Substitutions in a nanobody against ParE

The target is plasmid stabilization system protein ParE from Methylophilus rhizosphaerae.

Target sequence: MQVIFTQGAIDDLSDLKQSLKPELWKTTKKELEDKLKFIEKNPLAQPVPLELQDINSDFRQGLTRYCRIIYEVVEDNIYIYLICNQARDLNAVFFRRMSQHKI

Starting nanobody, numbered sequentially along the chain: QVQLVESGGGLVQPGGSLRLSCAASGFTSGGYTIAWFRQAPGKEREGVSWLRVPLDSTTYVDSVKDRFTISRHNANNTVYLQMNMLKPEDTAIYYCAAARVVSYSVGKIKFDYWGQGTQVTVSS

The two are predicted to dock like this:
């Protein structure tokens, strides 16, 4: 099973890197990498985020101390749609992303 | 449309160093994996080092760990393999390869794009 980053997720990582102090970015990057390794090995073990259960139960989330990864398993692929600060309103961020981005 | 061009191979004495370059073009967006492979005469091609874009995480086979370093330049179009403390066993054609996926299971990645290869010879 393979991890595929959408352009939105790539932009999210760029935004995070620019908004975080270098020390926090270094820690955040490592935690994201570790979570992505876990998701690759256990893609169906992560829960559907509560904010999205009524809208689309196919999306799952992985959490780090600072970030949230929103992804979907489609066939043999794991699509990373969104990476955001946990403090952000997921409903607002997710719906804005889905209305703007084609994968 | 993805194109990979290697350079930097040559003849070097044992204990010496070389830096290989892989100029990559045609990647527009998304995450991908760049890897170096090598093939010695009479042997199967083997993976050596992997770098995953955009987080730039790396993996090495044990035989080159601590001697080789894979890196990506800030311009984002060139991936390097710095090879130090070279041994005769490192003699091979080195290939740059790319896949439009990010994977931490390096043995399971199918690489669709390959460079032409560059010869590295370690001999006294």
């Amino acid at each position: 099973m393979q991890v595929i980053f959408t352009q939105g997720a790539i932009d999210d990582l760029s935004d995070l890197k620019q908004s975080l102090k270098p020390e926090l970015w270094k820690t955040t990057k490592k935690e994201l990498e570790d979570k992505l390794k876990f998701i690759e090995k256990n893609p169906l073990a992560q829960p559907v985020p509560l904010e999205l259960q009524d809208i689309n139960s196919d999306f799952r989330q992985g959490l780090t101390r600072y970030c949230r990864i929103i992804y979907e398993v489609v066939e043999d692929n794991i699509y990373i749609y969104l990476i955001c600060n946990q403090a952000r309103d997921l409903n607002a961020v997710f719906f804005r992303r889905m209305s703007q981005h084609k994968i | 449309q993805v194109q990979l061009v290697e350079s930097g191979g040559g003849l070097v004495q044992p204990g010496g160093s070389l830096r290989l370059s892989c100029a990559a073009s045609g990647f527009t967006s998304g995450g991908y994996t760049i890897a170096w492979f090598r093939q010695a005469p009479g042997k199967e091609r083997e993976g050596v080092s992997w770098l995953r874009v955009p987080l730039d995480s790396t993996t090495y086979v044990d035989s080159v760990k601590d001697r080789f370093t894979i890196s990506r330049h800030n311009a984002n179009n060139t991936v390097y393999l710095q090879m130090n403390m070279l041994k005769p066993e490192d003699t091979a054609i080195y290939y740059c390869a790319a896949a439009r996926v990010v994977s931490y299971s390096v043995g399971k990645i199918k690489f669709d794009y390959w460079g032409q290869g560059t010869q590295v010879t370690v001999s006294s």

The structures and binding changes described here are a computational model's predictions, not laboratory observations.

1. Problem: How is binding affected by Ser103→Gly in the binder's CDR3 loop? Solution: Positively, the model predicts. Ser103 hydrogen-bonds to target Glu40, which glycine only grazes. In exchange, binder Ser105 gains a hydrogen bond to Glu40, and binder Ser57 gains one to target Glu33. Glycine's flexibility may let the loop settle better. This mutant becomes the parent, the best design so far and the basis for further substitutions.

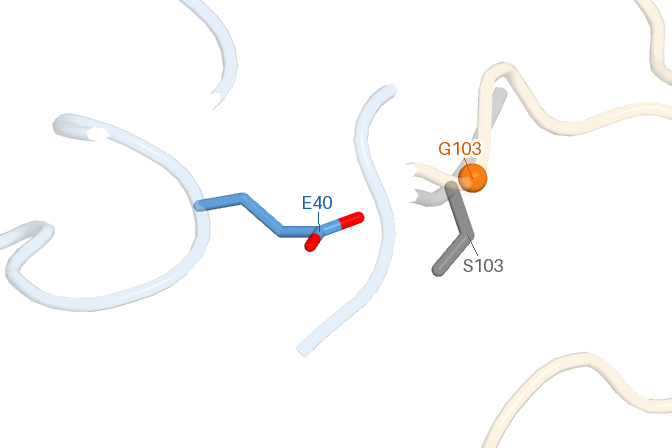
Ser103→Gly beside target Glu40, with the old side chain gray, the new residue orange and the target blue. Only one of the repeated predictions is pictured each time, with dashes for its possible hydrogen bonds; the text goes by what most predictions agree on, which may be fewer bonds.

2. Problem: Gly103→Ser with Tyr104→Lys, both in CDR3: keep or toss? Solution: Toss; predicted binding worsens greatly. In the parent, Tyr104 lies against target Glu33, Leu36, Lys37 and Glu40 and hydrogen-bonds to Glu33. The mutant cannot be placed reliably on the target. Lysine is probably a poor replacement for a broad ring on this helix, although undoing the helpful glycine may also contribute.

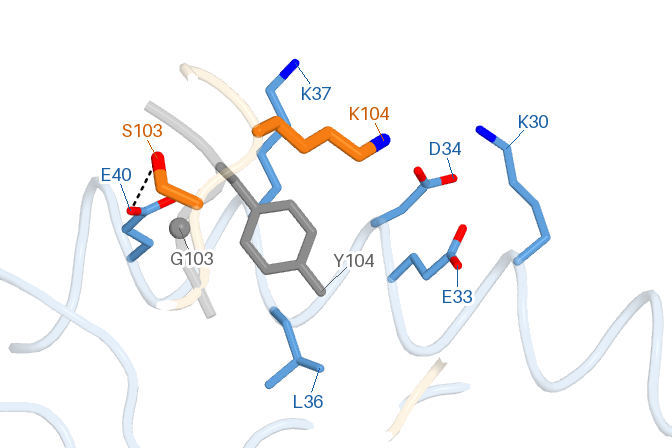
Tyr104→Lys and Gly103→Ser, with target residues including Glu33, Leu36, Lys37 and Glu40.

3. Problem: If I introduce Gly31→Leu in CDR1 and Tyr104→Leu in CDR3, does binding go down? Solution: Yes, it is predicted to drop sharply. The parent's Gly31 lightly touches target Phe5 and Ile10, while its Tyr104 covers the helix. The mutant has no dependable bound structure. Leucine at 104 is hydrophobic but lacks tyrosine's ring and hydroxyl; either that loss or the bulk at 31 could be responsible.

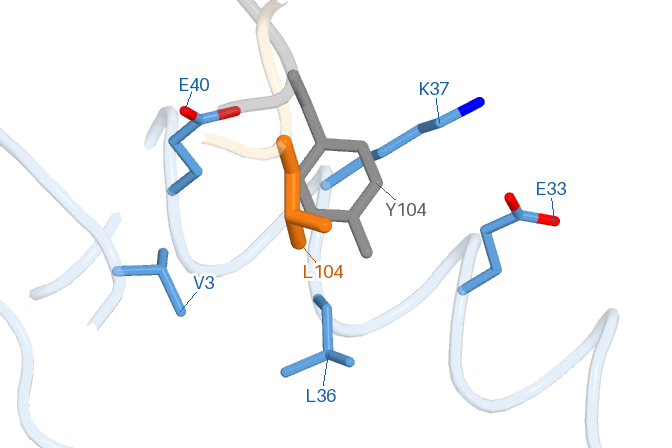
Tyr104→Leu among target Val3, Glu33, Leu36, Lys37 and Glu40.

4. Problem: Would you keep or drop the mutant with Ser29→Gly in CDR1 and Tyr104→Val in CDR3? Solution: Drop it; modelled binding suffers badly. Binder Ser29 only brushes target Gln7, so losing Tyr104 is the likelier cause: valine seems too short to span the helix from target Glu33 to Glu40. The mutant's position is too uncertain to confirm this.

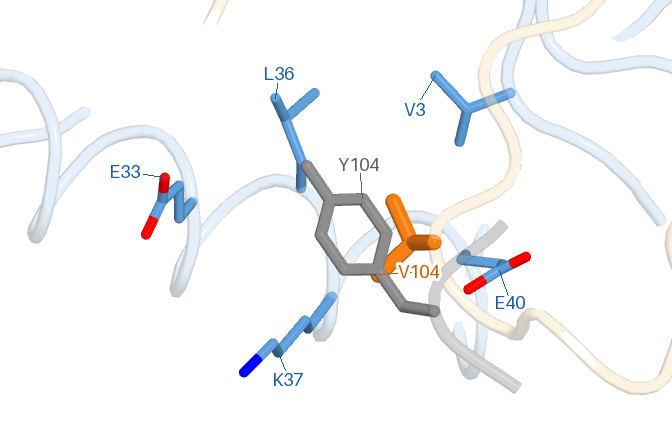
Tyr104→Val among target Val3, Glu33, Leu36, Lys37 and Glu40.

5. Problem: Weaker or stronger: the binder with Tyr104→Trp and Ser105→Asn in CDR3? Solution: Stronger, by prediction. Tryptophan retains tyrosine's packing partners and its hydrogen bonds to target Glu33 and Glu40. Asn105 keeps the backbone bond to Glu40 but loses serine's side-chain bond, and binder Leu55 stops packing against target Trp25, Lys29 and Glu33. These contacts do not explain the gain, though the larger ring may cover the helix better. Both substitutions pass into the new parent.

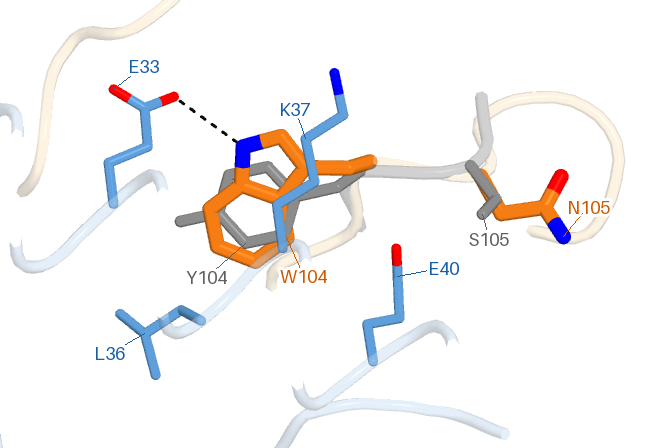
Tyr104→Trp and Ser105→Asn beside target Glu33, Leu36, Lys37 and Glu40.

6. Problem: How is binding affected by Ser29→Thr and Gly30→Met in CDR1? Solution: Positively, in the model. Position 29 gives up its faint contact with target Gln7, while Met30 packs against target Ile10, which glycine hardly reaches. Binder Pro54 shifts from Ile10 to target Leu13, and binder Leu55 and Ser57 gain packing against target Phe5 and Glu33, respectively. Fuller hydrophobic coverage plausibly explains the pair's benefit. This mutant becomes the parent.

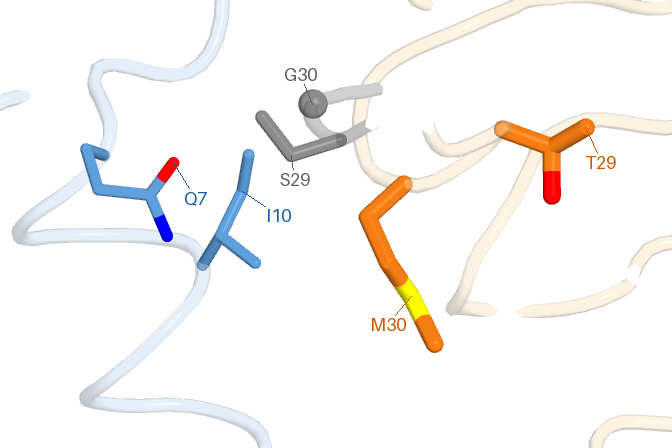
Gly30→Met and Ser29→Thr near target Gln7 and Ile10.

7. Problem: Gly31→Pro in CDR1 with Ser57→Val in CDR2: keep or toss? Solution: Toss; computed binding is far worse. The parent's Gly31 skims target Ile10, and its Ser57 hydrogen-bonds to target Glu33. No trustworthy placement emerges for the mutant. Valine's side chain cannot make that bond and proline restricts the backbone, so either could do the damage.

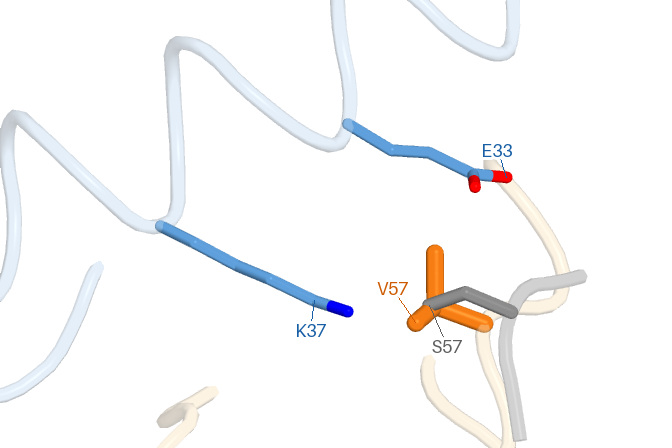
Ser57→Val near target Glu33 and Lys37.

8. Problem: If I introduce Gly31→Asp alone in CDR1, does binding go down? Solution: Yes, predicted binding falls steeply. Although the glycine scarcely meets target Ile10, replacing it is enough to leave the complex without a reliable arrangement. The loop may need a backbone shape that glycine allows, and a charge may also sit badly beside hydrophobic Ile10.

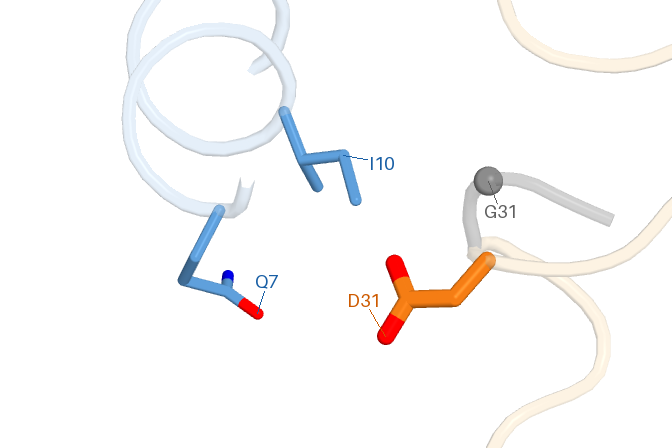
Gly31→Asp laid onto the parent's pose, near target Gln7 and Ile10.

9. Problem: Would you keep or drop the mutant with Leu55→Ile in CDR2 and Arg100→Leu in CDR3? Solution: Drop it; predicted binding suffers. Leu55 nestles against target Phe5, Leu13 and Lys29, whereas isoleucine meets Glu33 instead. Arg100 hydrogen-bonds to the backbone of target Phe5, whereas leucine merely grazes target Ile4. Binder Asp56 gains a salt bridge to target Lys17 and a backbone hydrogen bond to Lys29, apparently too little to compensate.

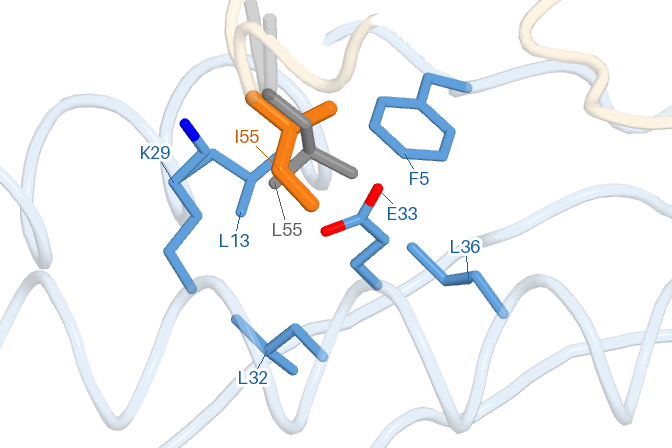
Leu55→Ile among target residues including Phe5, Leu13, Lys29 and Glu33.

10. Problem: Weaker or stronger: the binder with Gly103→Leu and Ile109→Val in CDR3? Solution: Much weaker, the model says. Position 103 trades a glancing contact with target Glu40 for packing against target Gln2, while position 109 loses its slight touch on Gln2. The contacts alone do not account for so large a loss; bulk at 103 may distort the loop beside binder Trp104.

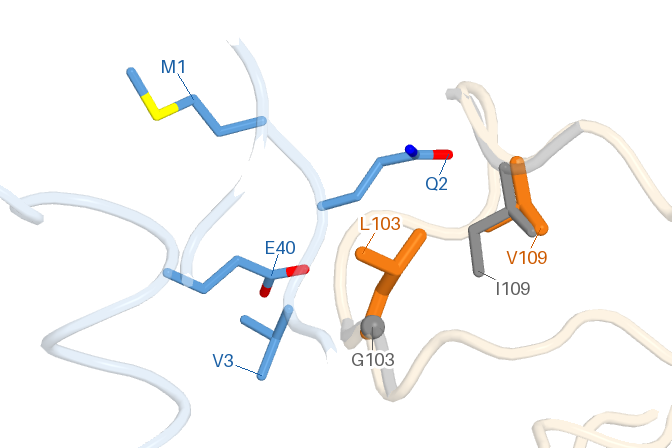
Gly103→Leu and Ile109→Val with target Met1, Gln2, Val3 and Glu40.

11. Problem: How is binding affected by Asn105→Asp in CDR3? Solution: It isn't, really, according to the prediction. Both residues hydrogen-bond to target Glu40 through their backbone, which may explain why a negative charge is tolerated so near a glutamate. Binder Leu55 loses its packing against target Phe5 at no evident cost. The parent keeps Asn105.

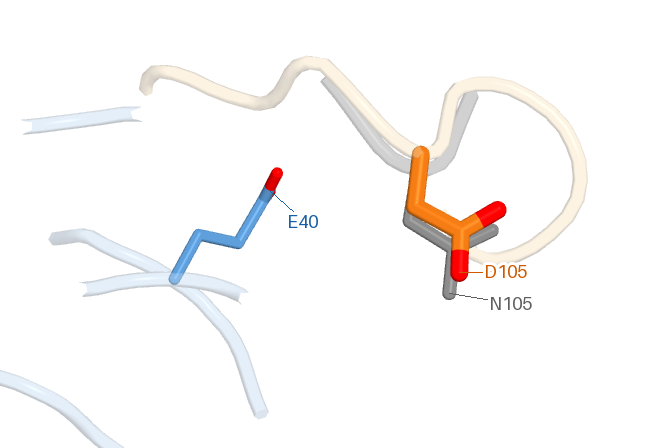
Asn105→Asp beside target Glu40.

12. Problem: Gly31→Val in CDR1 with Lys108→Thr in CDR3: keep or toss? Solution: Toss; binding is expected to worsen severely. Gly31's light touch on target Ile10 and Lys108's backbone hydrogen bond to target Gln2 disappear, with nothing steady in their place. Binder Leu55 and Arg100 also lose their hold on target Phe5, and binder Asn105 its bond to target Glu40, suggesting a disturbance across the interface.

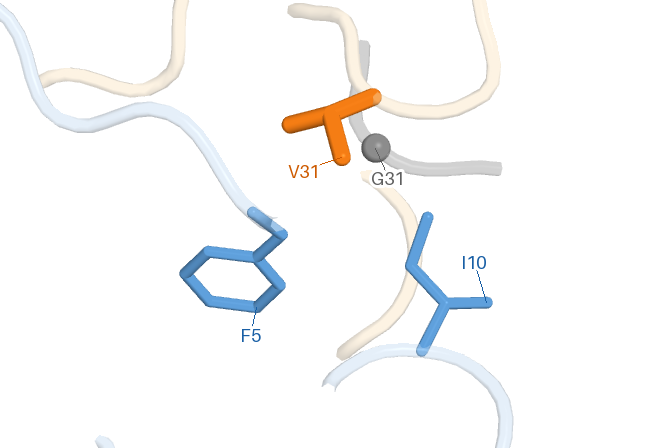
Gly31→Val near target Phe5 and Ile10.

13. Problem: If I introduce Met30→Trp in CDR1 and Ser57→His in CDR2, does binding go down? Solution: Yes, modelled binding drops a long way. In the parent, Met30 rests on target Ile10 and Ser57 hydrogen-bonds to target Glu33; the mutant's contacts cannot be assigned with confidence. Rigid rings may fit poorly where a flexible chain and a small hydroxyl sit, but their separate effects are unknown.

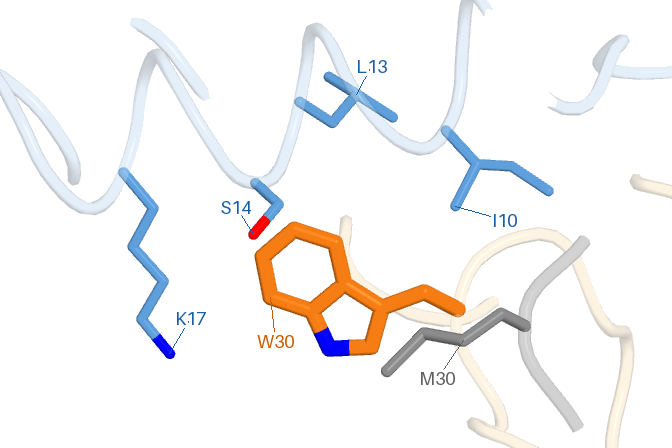
Met30→Trp near target Ile10, Leu13, Ser14 and Lys17.

14. Problem: Would you keep or drop the CDR3 mutant Asn105→Arg? Solution: Either way; predicted binding hardly shifts. Arginine preserves the backbone hydrogen bond to target Glu40 and adds packing against it. Neutral, negative and positive side chains fare alike here, suggesting that the backbone does the work. The parent is unchanged.

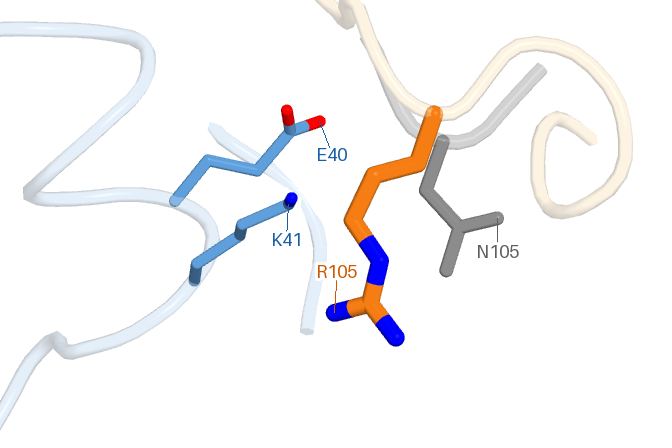
Asn105→Arg beside target Glu40 and Lys41.

15. Problem: Weaker or stronger: the binder with Gly31→Trp in CDR1 and Lys108→Gly in CDR3? Solution: Far weaker, as computed. Where glycine only brushes target Ile10, Trp31 packs against target Ile4, Phe5 and Ile10 and hydrogen-bonds to Phe5's backbone. However, binder position 108 loses its backbone bond to target Gln2, Pro54 its packing against target Leu13, and Leu55 and Arg100 their contacts with target Phe5. The new contacts seem to come at the expense of more useful ones.

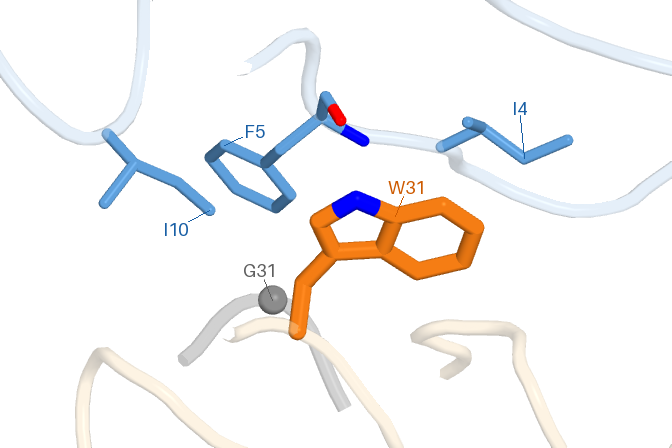
Gly31→Trp with target Ile4, Phe5 and Ile10.

16. Problem: How is binding affected by Met30→Ile and Gly31→Asn in CDR1? Solution: Very negatively, the model predicts. The parent meets target Ile10 through Met30 and, faintly, Gly31, but the mutant finds no convincing position. Branched isoleucine may fit less well than methionine, and the result again agrees with a need for glycine at 31.

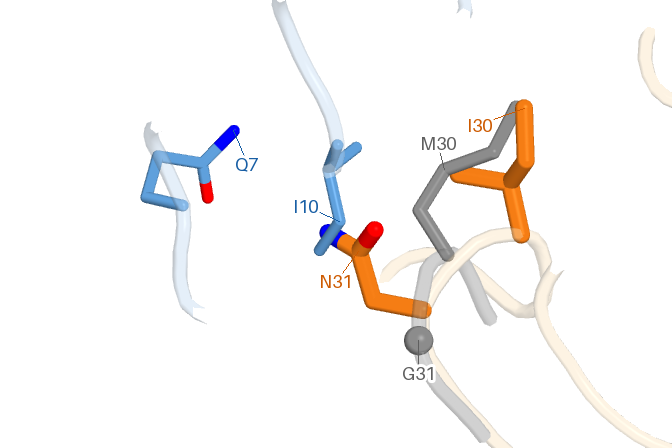
Gly31→Asn and Met30→Ile laid onto the parent's pose, near target Gln7 and Ile10.

The best design overall is mutant 6, which carries Ser29→Thr, Gly30→Met, Ser103→Gly, Tyr104→Trp and Ser105→Asn. It is predicted to bind far better than the starting nanobody, with a confidently modelled interface.

Final sequence: QVQLVESGGGLVQPGGSLRLSCAASGFTTMGYTIAWFRQAPGKEREGVSWLRVPLDSTTYVDSVKDRFTISRHNANNTVYLQMNMLKPEDTAIYYCAAARVVGWNVGKIKFDYWGQGTQVTVSS

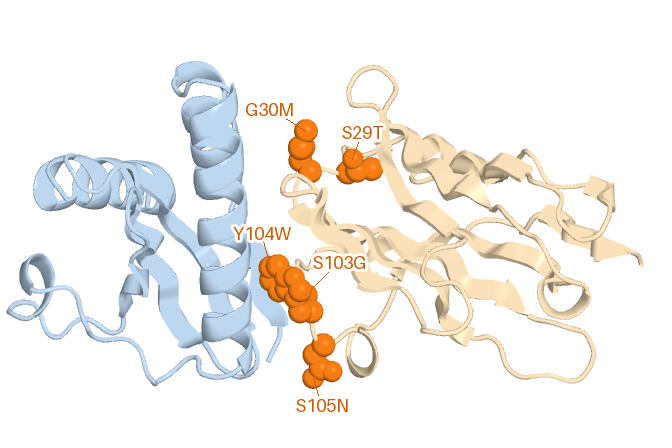
The final complex, with the target pale blue, the binder pale orange and side chains that differ from the start as orange spheres.

Against this target, the predictions favor a large aromatic residue at binder position 104, lying across target Glu33, Leu36, Lys37 and Glu40, with a small hydrogen-bonding serine at binder position 57 facing Glu33. They also favor hydrophobic cover for target Phe5, Ile10 and Leu13, supplied by binder Met30, Pro54 and Leu55. Along the target's strand, binder Val102 pairs backbone to backbone with Val3, binder Arg100 bonds to Phe5's backbone, and binder Val101 and Lys108 engage Gln2.

The predictions prefer glycine at binder positions 31 and 103 despite their scant contacts, and tolerate either charge at 105. They argue against replacing Gly31, even with a residue that adds contacts. Less certainly, because these substitutions come in pairs, they disfavor a nonaromatic residue at 104, bulk at 57 or 103, and giving up Met30, Leu55, Arg100 or Lys108.